The target was a thioesterase from Alphaproteobacteria, possibly a single domain of the full protein.

Target sequence: MSNRPEPNPKHFYPYMLTMTTRWNDQDIYGHMNNMVYGEMFDTVVNRLLIEHGILDFTTSTHIGLVVASQYQFFEGANYPEELDVGVGIHHLGRTSVGYSFALFRPGKDLAAAQGSYTHVFVERQTHKPTALWPELRQLMREHWLRDGSMPPEP

The site lay across several of the target's β-strands, including the stretches from L65 to Q72 and S116 to V122, and the loops beside them, notably G93 to T95 and T126 to P129.

The starting design was an 81-residue minibinder: MTAREILERLVREADENAERGEPNGASVEVDGVEIELFPYDSKPADDPARKQYVLIADDDDASLKIMTLDQAAESVEEALR

Predicted structure:
């Protein structure tokens, strides 16, 4: 109990998108469905990768597959709020990248929801794990989570 | 350490990482082989229904696949030979 995660501050996350909410995404209690938050987190991760040329859905021979995830939910958001959704890198292995992400309601500095997941990069056709290549590793180091931890040496 | 002991340590480390809000997984290097383990289902490490893991053990010919801890132990044994 005493080591449960607390909501992270917004400044931890070096990459951020503003995303809209939708009326139909609310549950019967008037709060955003938790599954929608997961979709928003996946969106920010993939936007980081696509925007920086790591992933091209039509030509890339390597893709990231999610192999592990965890989420914490602290506070409900409501339509028609716009949410800031951030991502930073928490882990780099030989074939794996750990992403930390969070979303923030308007005017709030602490996360309403947060979590992490791990990509293992694989060859698209075979799903064989592949070592992370230099451009990917450099991007991840440049977008390291700003929580006081340091990225691994190149 | 046996392959099973290595994996049981990694399961504990993965659970501790997830409790801290870090990515749910862990790795260790043994005899020059990097071994990574990721719990695949969302169940806690001490839940007897947790049966599924993803293992990466420095073998570049195997497709990524979901396995039991016993299957992962066999793979670690092969990688450490």
């Amino acid at each position: 109990m005493s080591n449960r995660p607390e909501p992270n501050p917004k400044h931890f996350y070096p990459y951020m998108l503003t995303m809209t909410t939708r009326w139909n995404d609310q549950d019967i209690y008037g709060h955003m469905n938790n599954m929608v938050y997961g979709e928003m987190f996946d969106t920010v991760v993939n936007r980081l990768l696509i925007e920086h040329g790591i992933l091209d859905f039509t030509t890339s021979t390597h893709i990231g597959l999610v192999v592990a995830s965890q989420y914490q939910f602290f506070e409900g958001a409501n339509y028609p709020e716009e949410l800031d959704v951030g991502v930073g890198i928490h882990h780099l292995g030989r074939t794996s990248v750990g992403y930390s992400f969070a979303l923030f309601r308007p005017g709030k500095d602490l996360a309403a929801a947060q979590g992490s997941y791990t990509h293992v990069f694989v060859e698209r056709q075979t799903h064989k794990p592949t070592a992370l290549w230099p451009e990917l590793r450099q991007l991840m180091r440049e977008h390291w989570l700003r929580d006081g931890s340091m990225p691994p040496e190149p | 350490m046996t392959a099973r002991e290595i994996l049981e340590r990694l399961v504990r480390e993965a659970d501790e990482n997830a409790e801290r809000g870090e990515p749910n997984g862990a790795s260790v290097e043994v005899d020059g082989v990097e071994i990574e383990l990721f719990p695949y289902d969302s169940k806690p490490a001490d839940d007897p229904a947790r049966k599924q893991y993803v293992l990466i053990a420095d073998d570049d010919d195997a497709s990524l696949k979901i396995m039991t801890l016993d299957q992962a132990a066999e793979s670690v044994e092969e990688a450490l030979r």

All structures and outcomes here were computed, and none was measured in an assay. Each mutant was compared with the baseline, the best design up to that point. Residues belong to the binder unless marked as the target's.

A18Y, in the first helix, left computed binding about the same. Neither the starting design nor the mutant could be placed on the target with confidence, so the added ring had no reliable contacts to interpret. Alanine stayed.

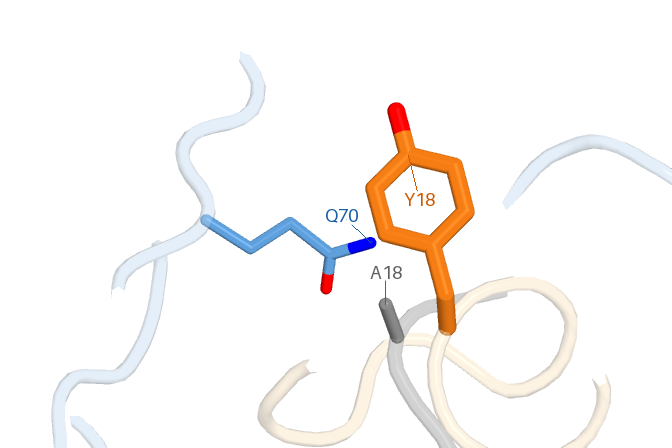
A18Y with target Q70, showing the old side chain in gray, the new one in orange and the target in blue. Each close-up shows one of several predicted models, with close polar atoms joined by dashes; the text goes by what most predictions agree on, which may be fewer bonds.

E19W, one position along the helix, made computed binding go down. A bulky aromatic replaced an acid, but with the binding mode still uncertain, no contact explained the loss.

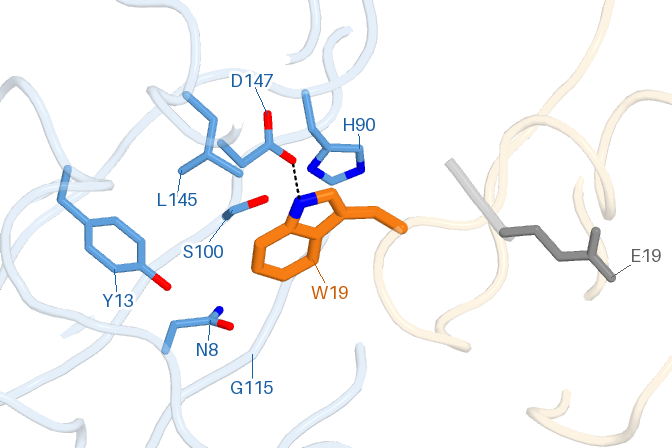
E19W with target N8, Y13, H90, S100 and G115, the old binder laid onto the new pose.

The loop substitution S63R was expected to give a weaker binder. It exchanged a small hydroxyl for a long, positively charged side chain, and the complex remained unresolved.

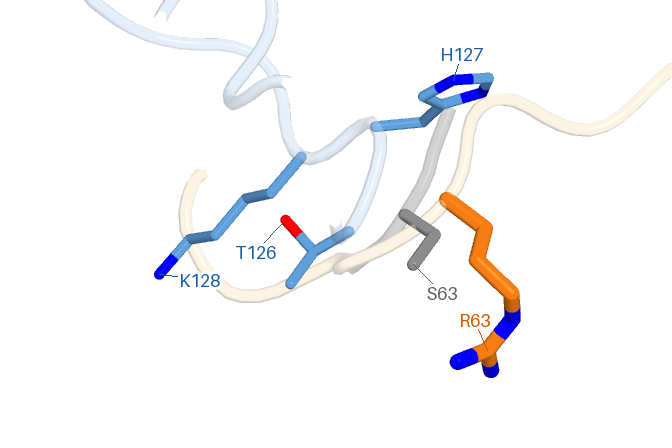
S63R with target T126, H127 and K128.

D61R reversed a charge in the same loop and also lowered computed binding. Neither residue had a dependable partner on the target.

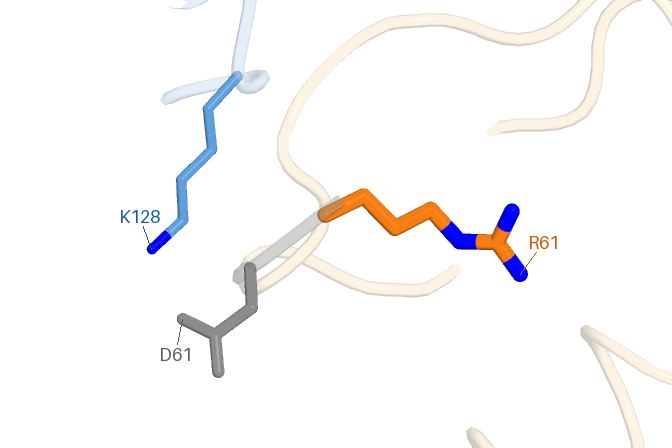
D61R with target K128.

With F38T, in the second strand, computed binding fell. Threonine suits strands but offers much less nonpolar surface than phenylalanine, which may have mattered, although neither pose was firm enough to show it.

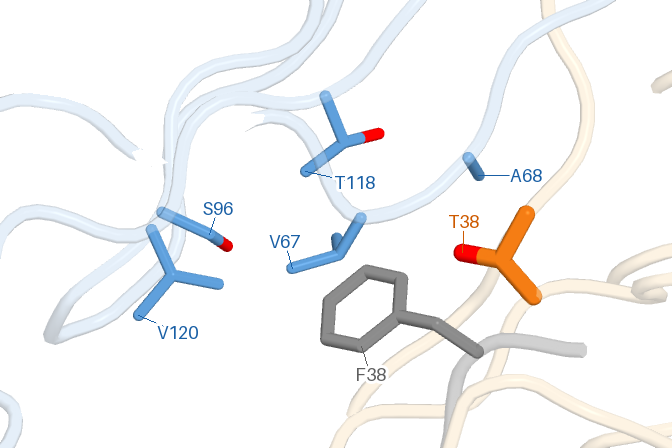
F38T with target V67, A68, S96, T118 and V120.

S63Y was predicted to be a weaker binder. Like arginine, tyrosine added bulk to this loop without settling how the binder sat on the target.

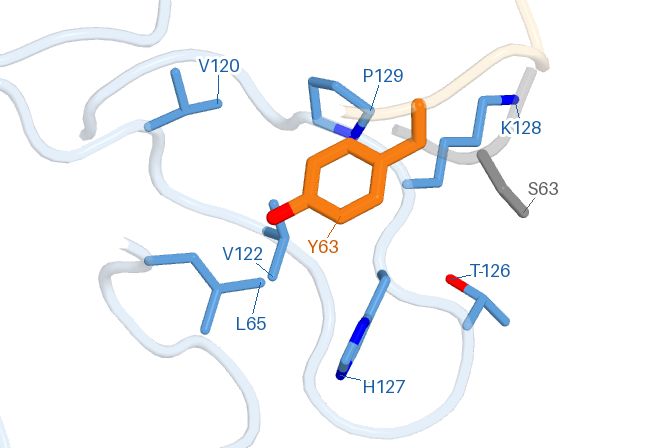
S63Y with target L65, V120, V122 and T126 to P129.

R20M in the first helix and D61E in the loop together reduced computed binding. One removed a positive charge and the other lengthened an acid. Without a credible pose, neither could be singled out.

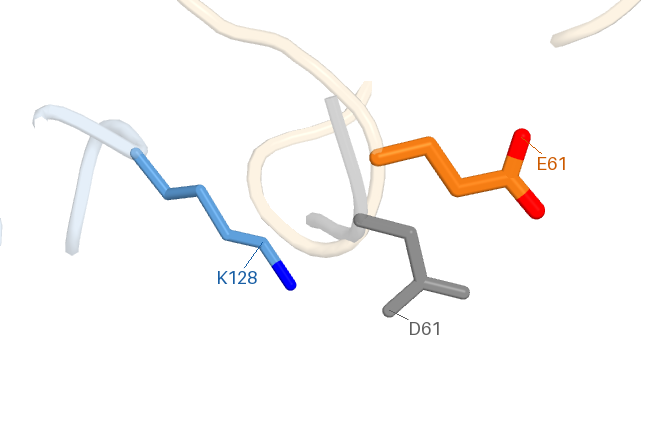
D61E with target K128.

Pairing E34D with E36V in the second strand sent computed binding down. One acid was shortened and another became nonpolar, but the docking was again too uncertain to supply a reason.

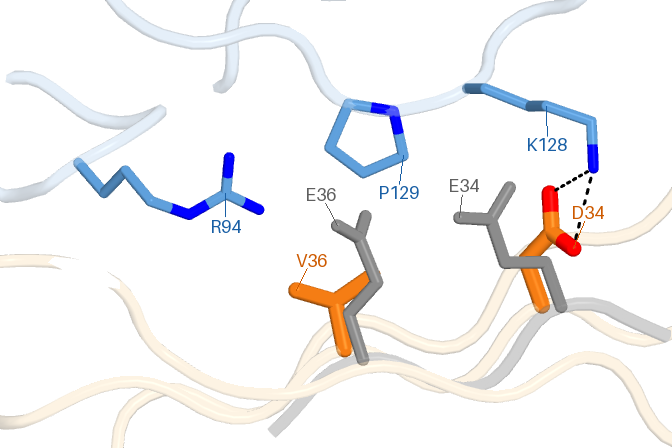
E34D and E36V with target R94, K128 and P129, the old binder laid onto the new pose.

S63P raised computed binding and became the baseline. The binder now had a well-defined pose, in which P63 only grazed target T126, H127 and K128. Its neighbour L64 rested against target V120, V122 and P129 and formed a backbone-to-backbone hydrogen bond with target H127. Proline restricts the backbone, so it may have held the loop in a shape that presented L64. That would also fit the lack of benefit from arginine and tyrosine, which impose no such restraint.

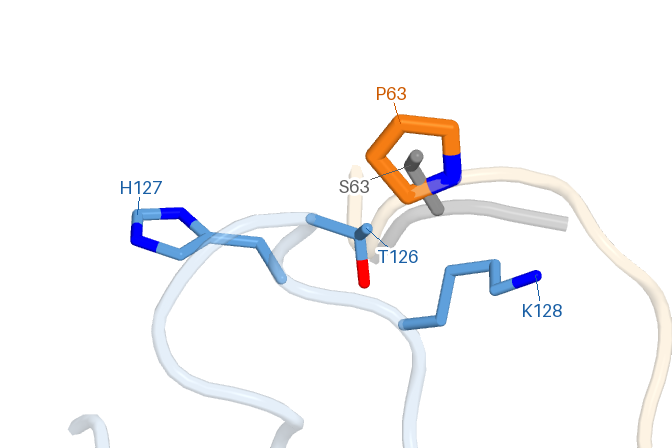
S63P with target T126, H127 and K128.

P23A, in the loop after the first helix, made no appreciable difference to computed binding and was not kept. Proline had lain against target H90 and S116, whereas alanine met target A68, S69 and Y117 and made backbone hydrogen bonds to target S116 and T118. The G21 backbone also switched its hydrogen bond from target Q70 to target S116. The loop appeared to trade one set of contacts for another of similar worth.

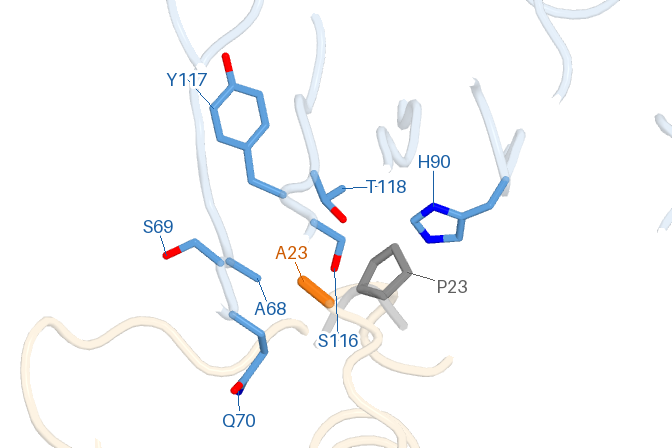
P23A with target A68 to Q70, H90 and S116 to T118.

Computed binding dropped with L64S. Leucine had covered target V120, V122 and P129, and with serine the binder lost its defined pose. A small polar side chain probably could not hold that nonpolar patch, even though its backbone could in principle still bond to target H127.

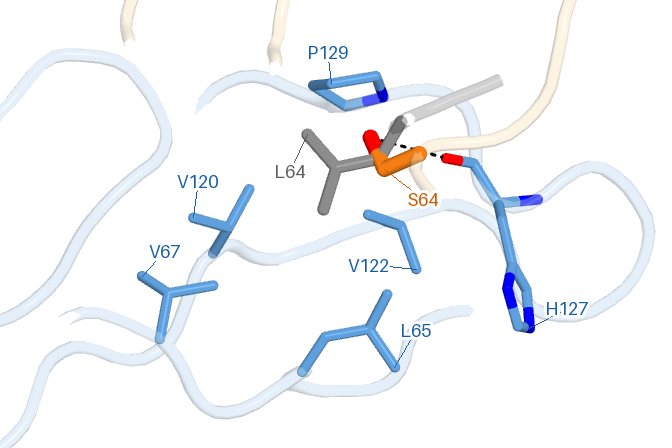
L64S with target L65, V67, V120, V122, H127 and P129.

The mutant combining N24P in the loop with P39V in the second strand was expected to be a stronger binder, and both were carried forward. P24 packed against target A68, which asparagine had only brushed. Position 39 stayed peripheral, adding a light touch on target A68 to that on target V67. Elsewhere, the A18 backbone replaced that of G21 in hydrogen bonding to target Q70, P23 reached target A68, and D58 settled against target R94. A stiffer loop and a more regular strand were both plausible causes, and their effects were not separated.

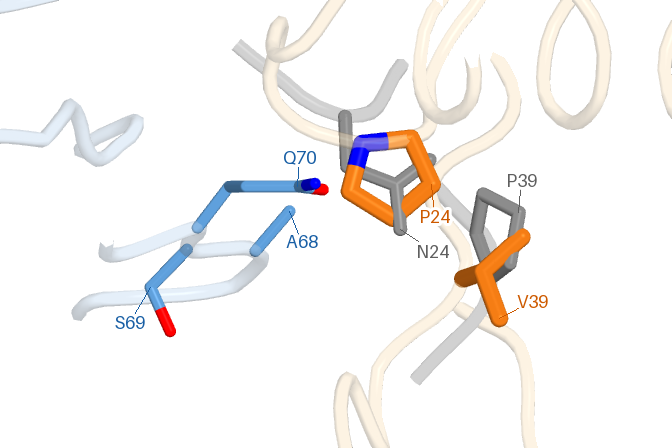
N24P and P39V with target A68, S69 and Q70.

P23A, repeated on this baseline, sent computed binding sharply up and was retained. Proline had contacted target A68, H90, S116 and Y117. Alanine sat against target A68, S69 and Y117, with a backbone hydrogen bond to target S116. E36 gained a hydrogen bond to target T95, while F38 lost its packing against target A68.

Alanine's own contacts resembled those in the earlier, neutral attempt, so they did not explain the size of the gain. One possibility was that consecutive prolines at 23 and 24 had overconstrained the loop, and freeing the first let the binder seat better. The benefit appeared only once N24P and P39V were present.

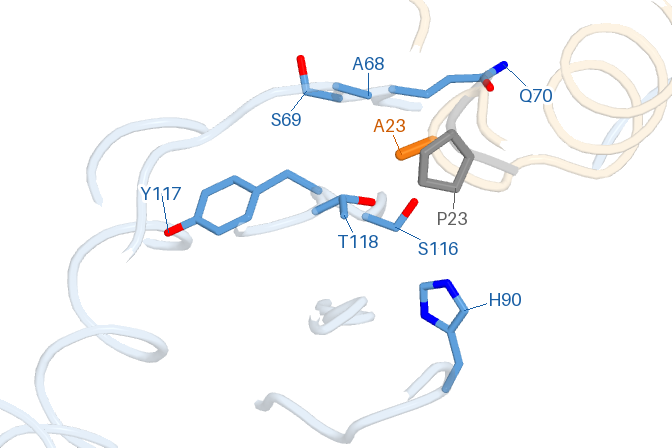
P23A with target A68, S69, Q70, H90, S116, Y117 and T118.

A23Y was expected to be a much weaker binder. Tyrosine gave up alanine's contacts with target A68, S69, S116 and Y117 and lay against target H91 instead, while A18 lost its hydrogen bond to target Q70. The ring was probably too large for a position so close to the target's strands and displaced the loop.

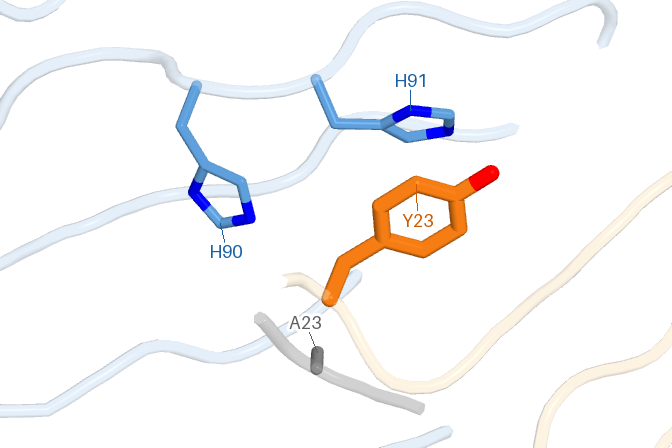
A23Y with target H90 and H91, the old binder laid onto the new pose.

I56V in the third strand, together with D61N in the following loop, increased computed binding and gave a new baseline. Valine preserved isoleucine's packing against target V120 and P129. Asparagine lost the salt bridge that aspartate had made with target K128 and kept only marginal contact, while L64 gained packing against target L65. The smaller valine may have let the nonpolar surfaces fit more closely, but neither substitution was tested alone. In this combination, the salt bridge was dispensable.

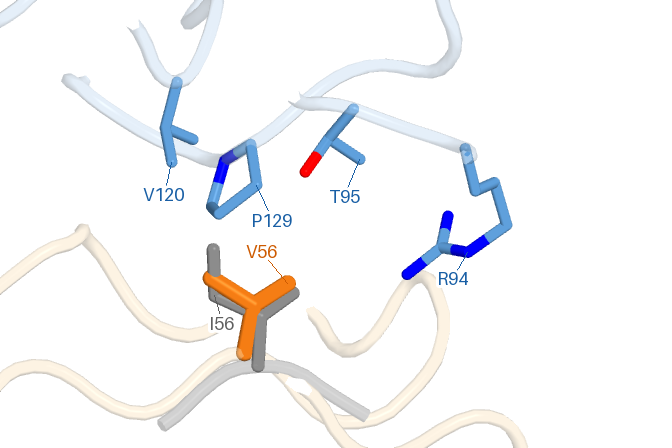
I56V with target R94, T95, V120 and P129.

A57P, also in the third strand, brought computed binding down. Alanine had scarcely reached target R94, whereas the proline backbone hydrogen bonded to it, and G21 gained a backbone hydrogen bond to target Q72. However, E22 came away from target H90, and L64 from target L65. The lost packing, perhaps caused by proline distorting the strand, seemed to outweigh the new bonds.

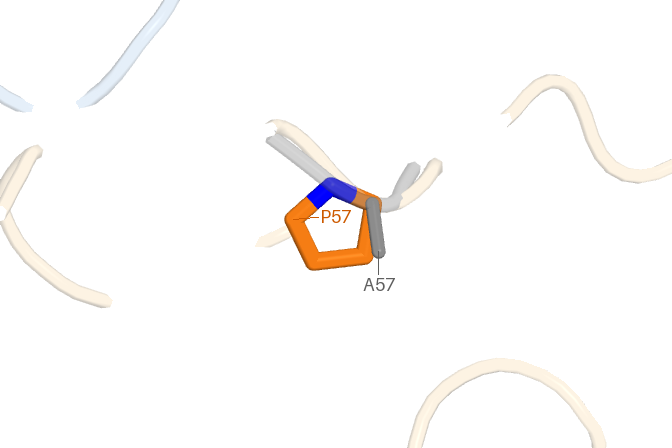
A57P, with no target residue close enough to be drawn.

When L64S was made again, computed binding fell steeply. Leucine had been packed against target L65, V120 and V122, with its backbone bonded to target H127, and the serine mutant could not be placed reliably. Losses on two different baselines supported a role for L64 as a hydrophobic anchor.

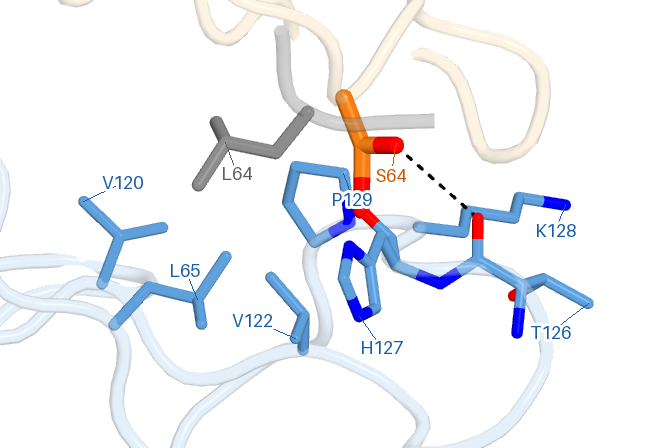
L64S with target L65, V120, V122 and T126 to P129.

F38L with V56E, in the second and third strands, was predicted to be a far weaker binder. F38 had spanned target V67, S96, T118 and V120, and V56 had met target V120 and P129. No convincing pose survived the pair. Burying an acid against nonpolar residues was likely costly, and losing the ring may have been too, as F38T had suggested, but their shares were unknown.

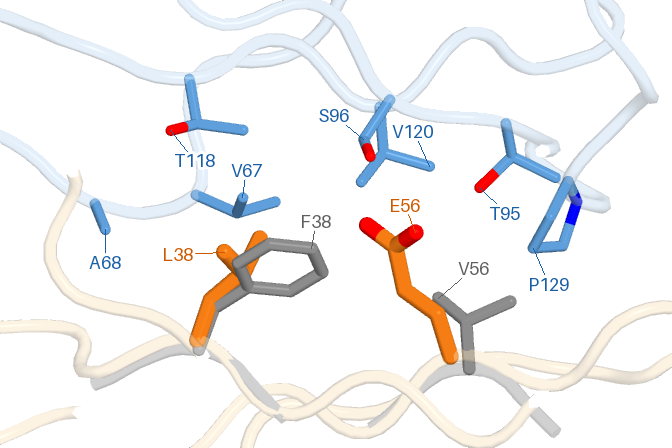
F38L and V56E with target V67, A68, T95, S96, T118, V120 and P129, the mutant laid onto the earlier design's pose.

The best design carried P23A, N24P, P39V, I56V, D61N and S63P. It had a confidently predicted interface and was expected to bind far more strongly than the starting design.

Final sequence: MTAREILERLVREADENAERGEAPGASVEVDGVEIELFVYDSKPADDPARKQYVLVADDDNAPLKIMTLDQAAESVEEALR

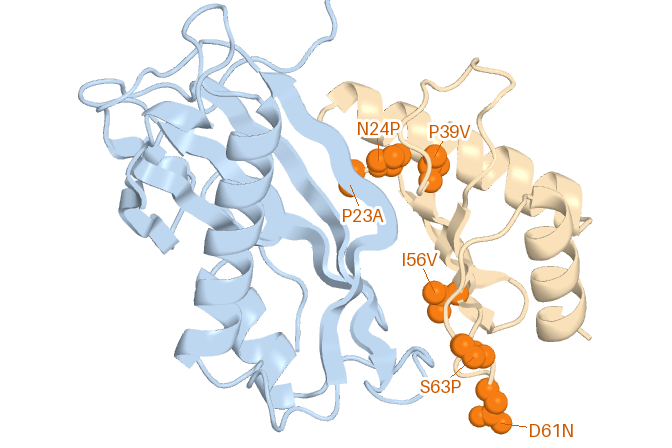
The whole final complex, with the target in pale blue, the binder in pale orange and side chains that differ from the start as orange spheres.

Overall, the predictions favored a nonpolar centre against the target's strands. It comprised an aromatic ring at 38 over target V67, S96, T118 and V120, a compact aliphatic side chain at 56 against target V120 and P129, and leucine at 64 on target L65, V120 and V122. Y40 and V54 also covered target V67, though neither was varied. Hydrogen bonds surrounded this centre, running from the A18 backbone to target Q70, from E36 to target T95 and S96, and from the L64 backbone to target H127.

In the loops, the predictions favored proline at 63 and a small alanine at 23, the latter in the company of P24 and V39. They disfavored a large ring at 23, bulky side chains at 63, a small polar residue at 64 and proline in the strand at 57, as well as loss of the ring at 38, whether alone or together with an acid at 56.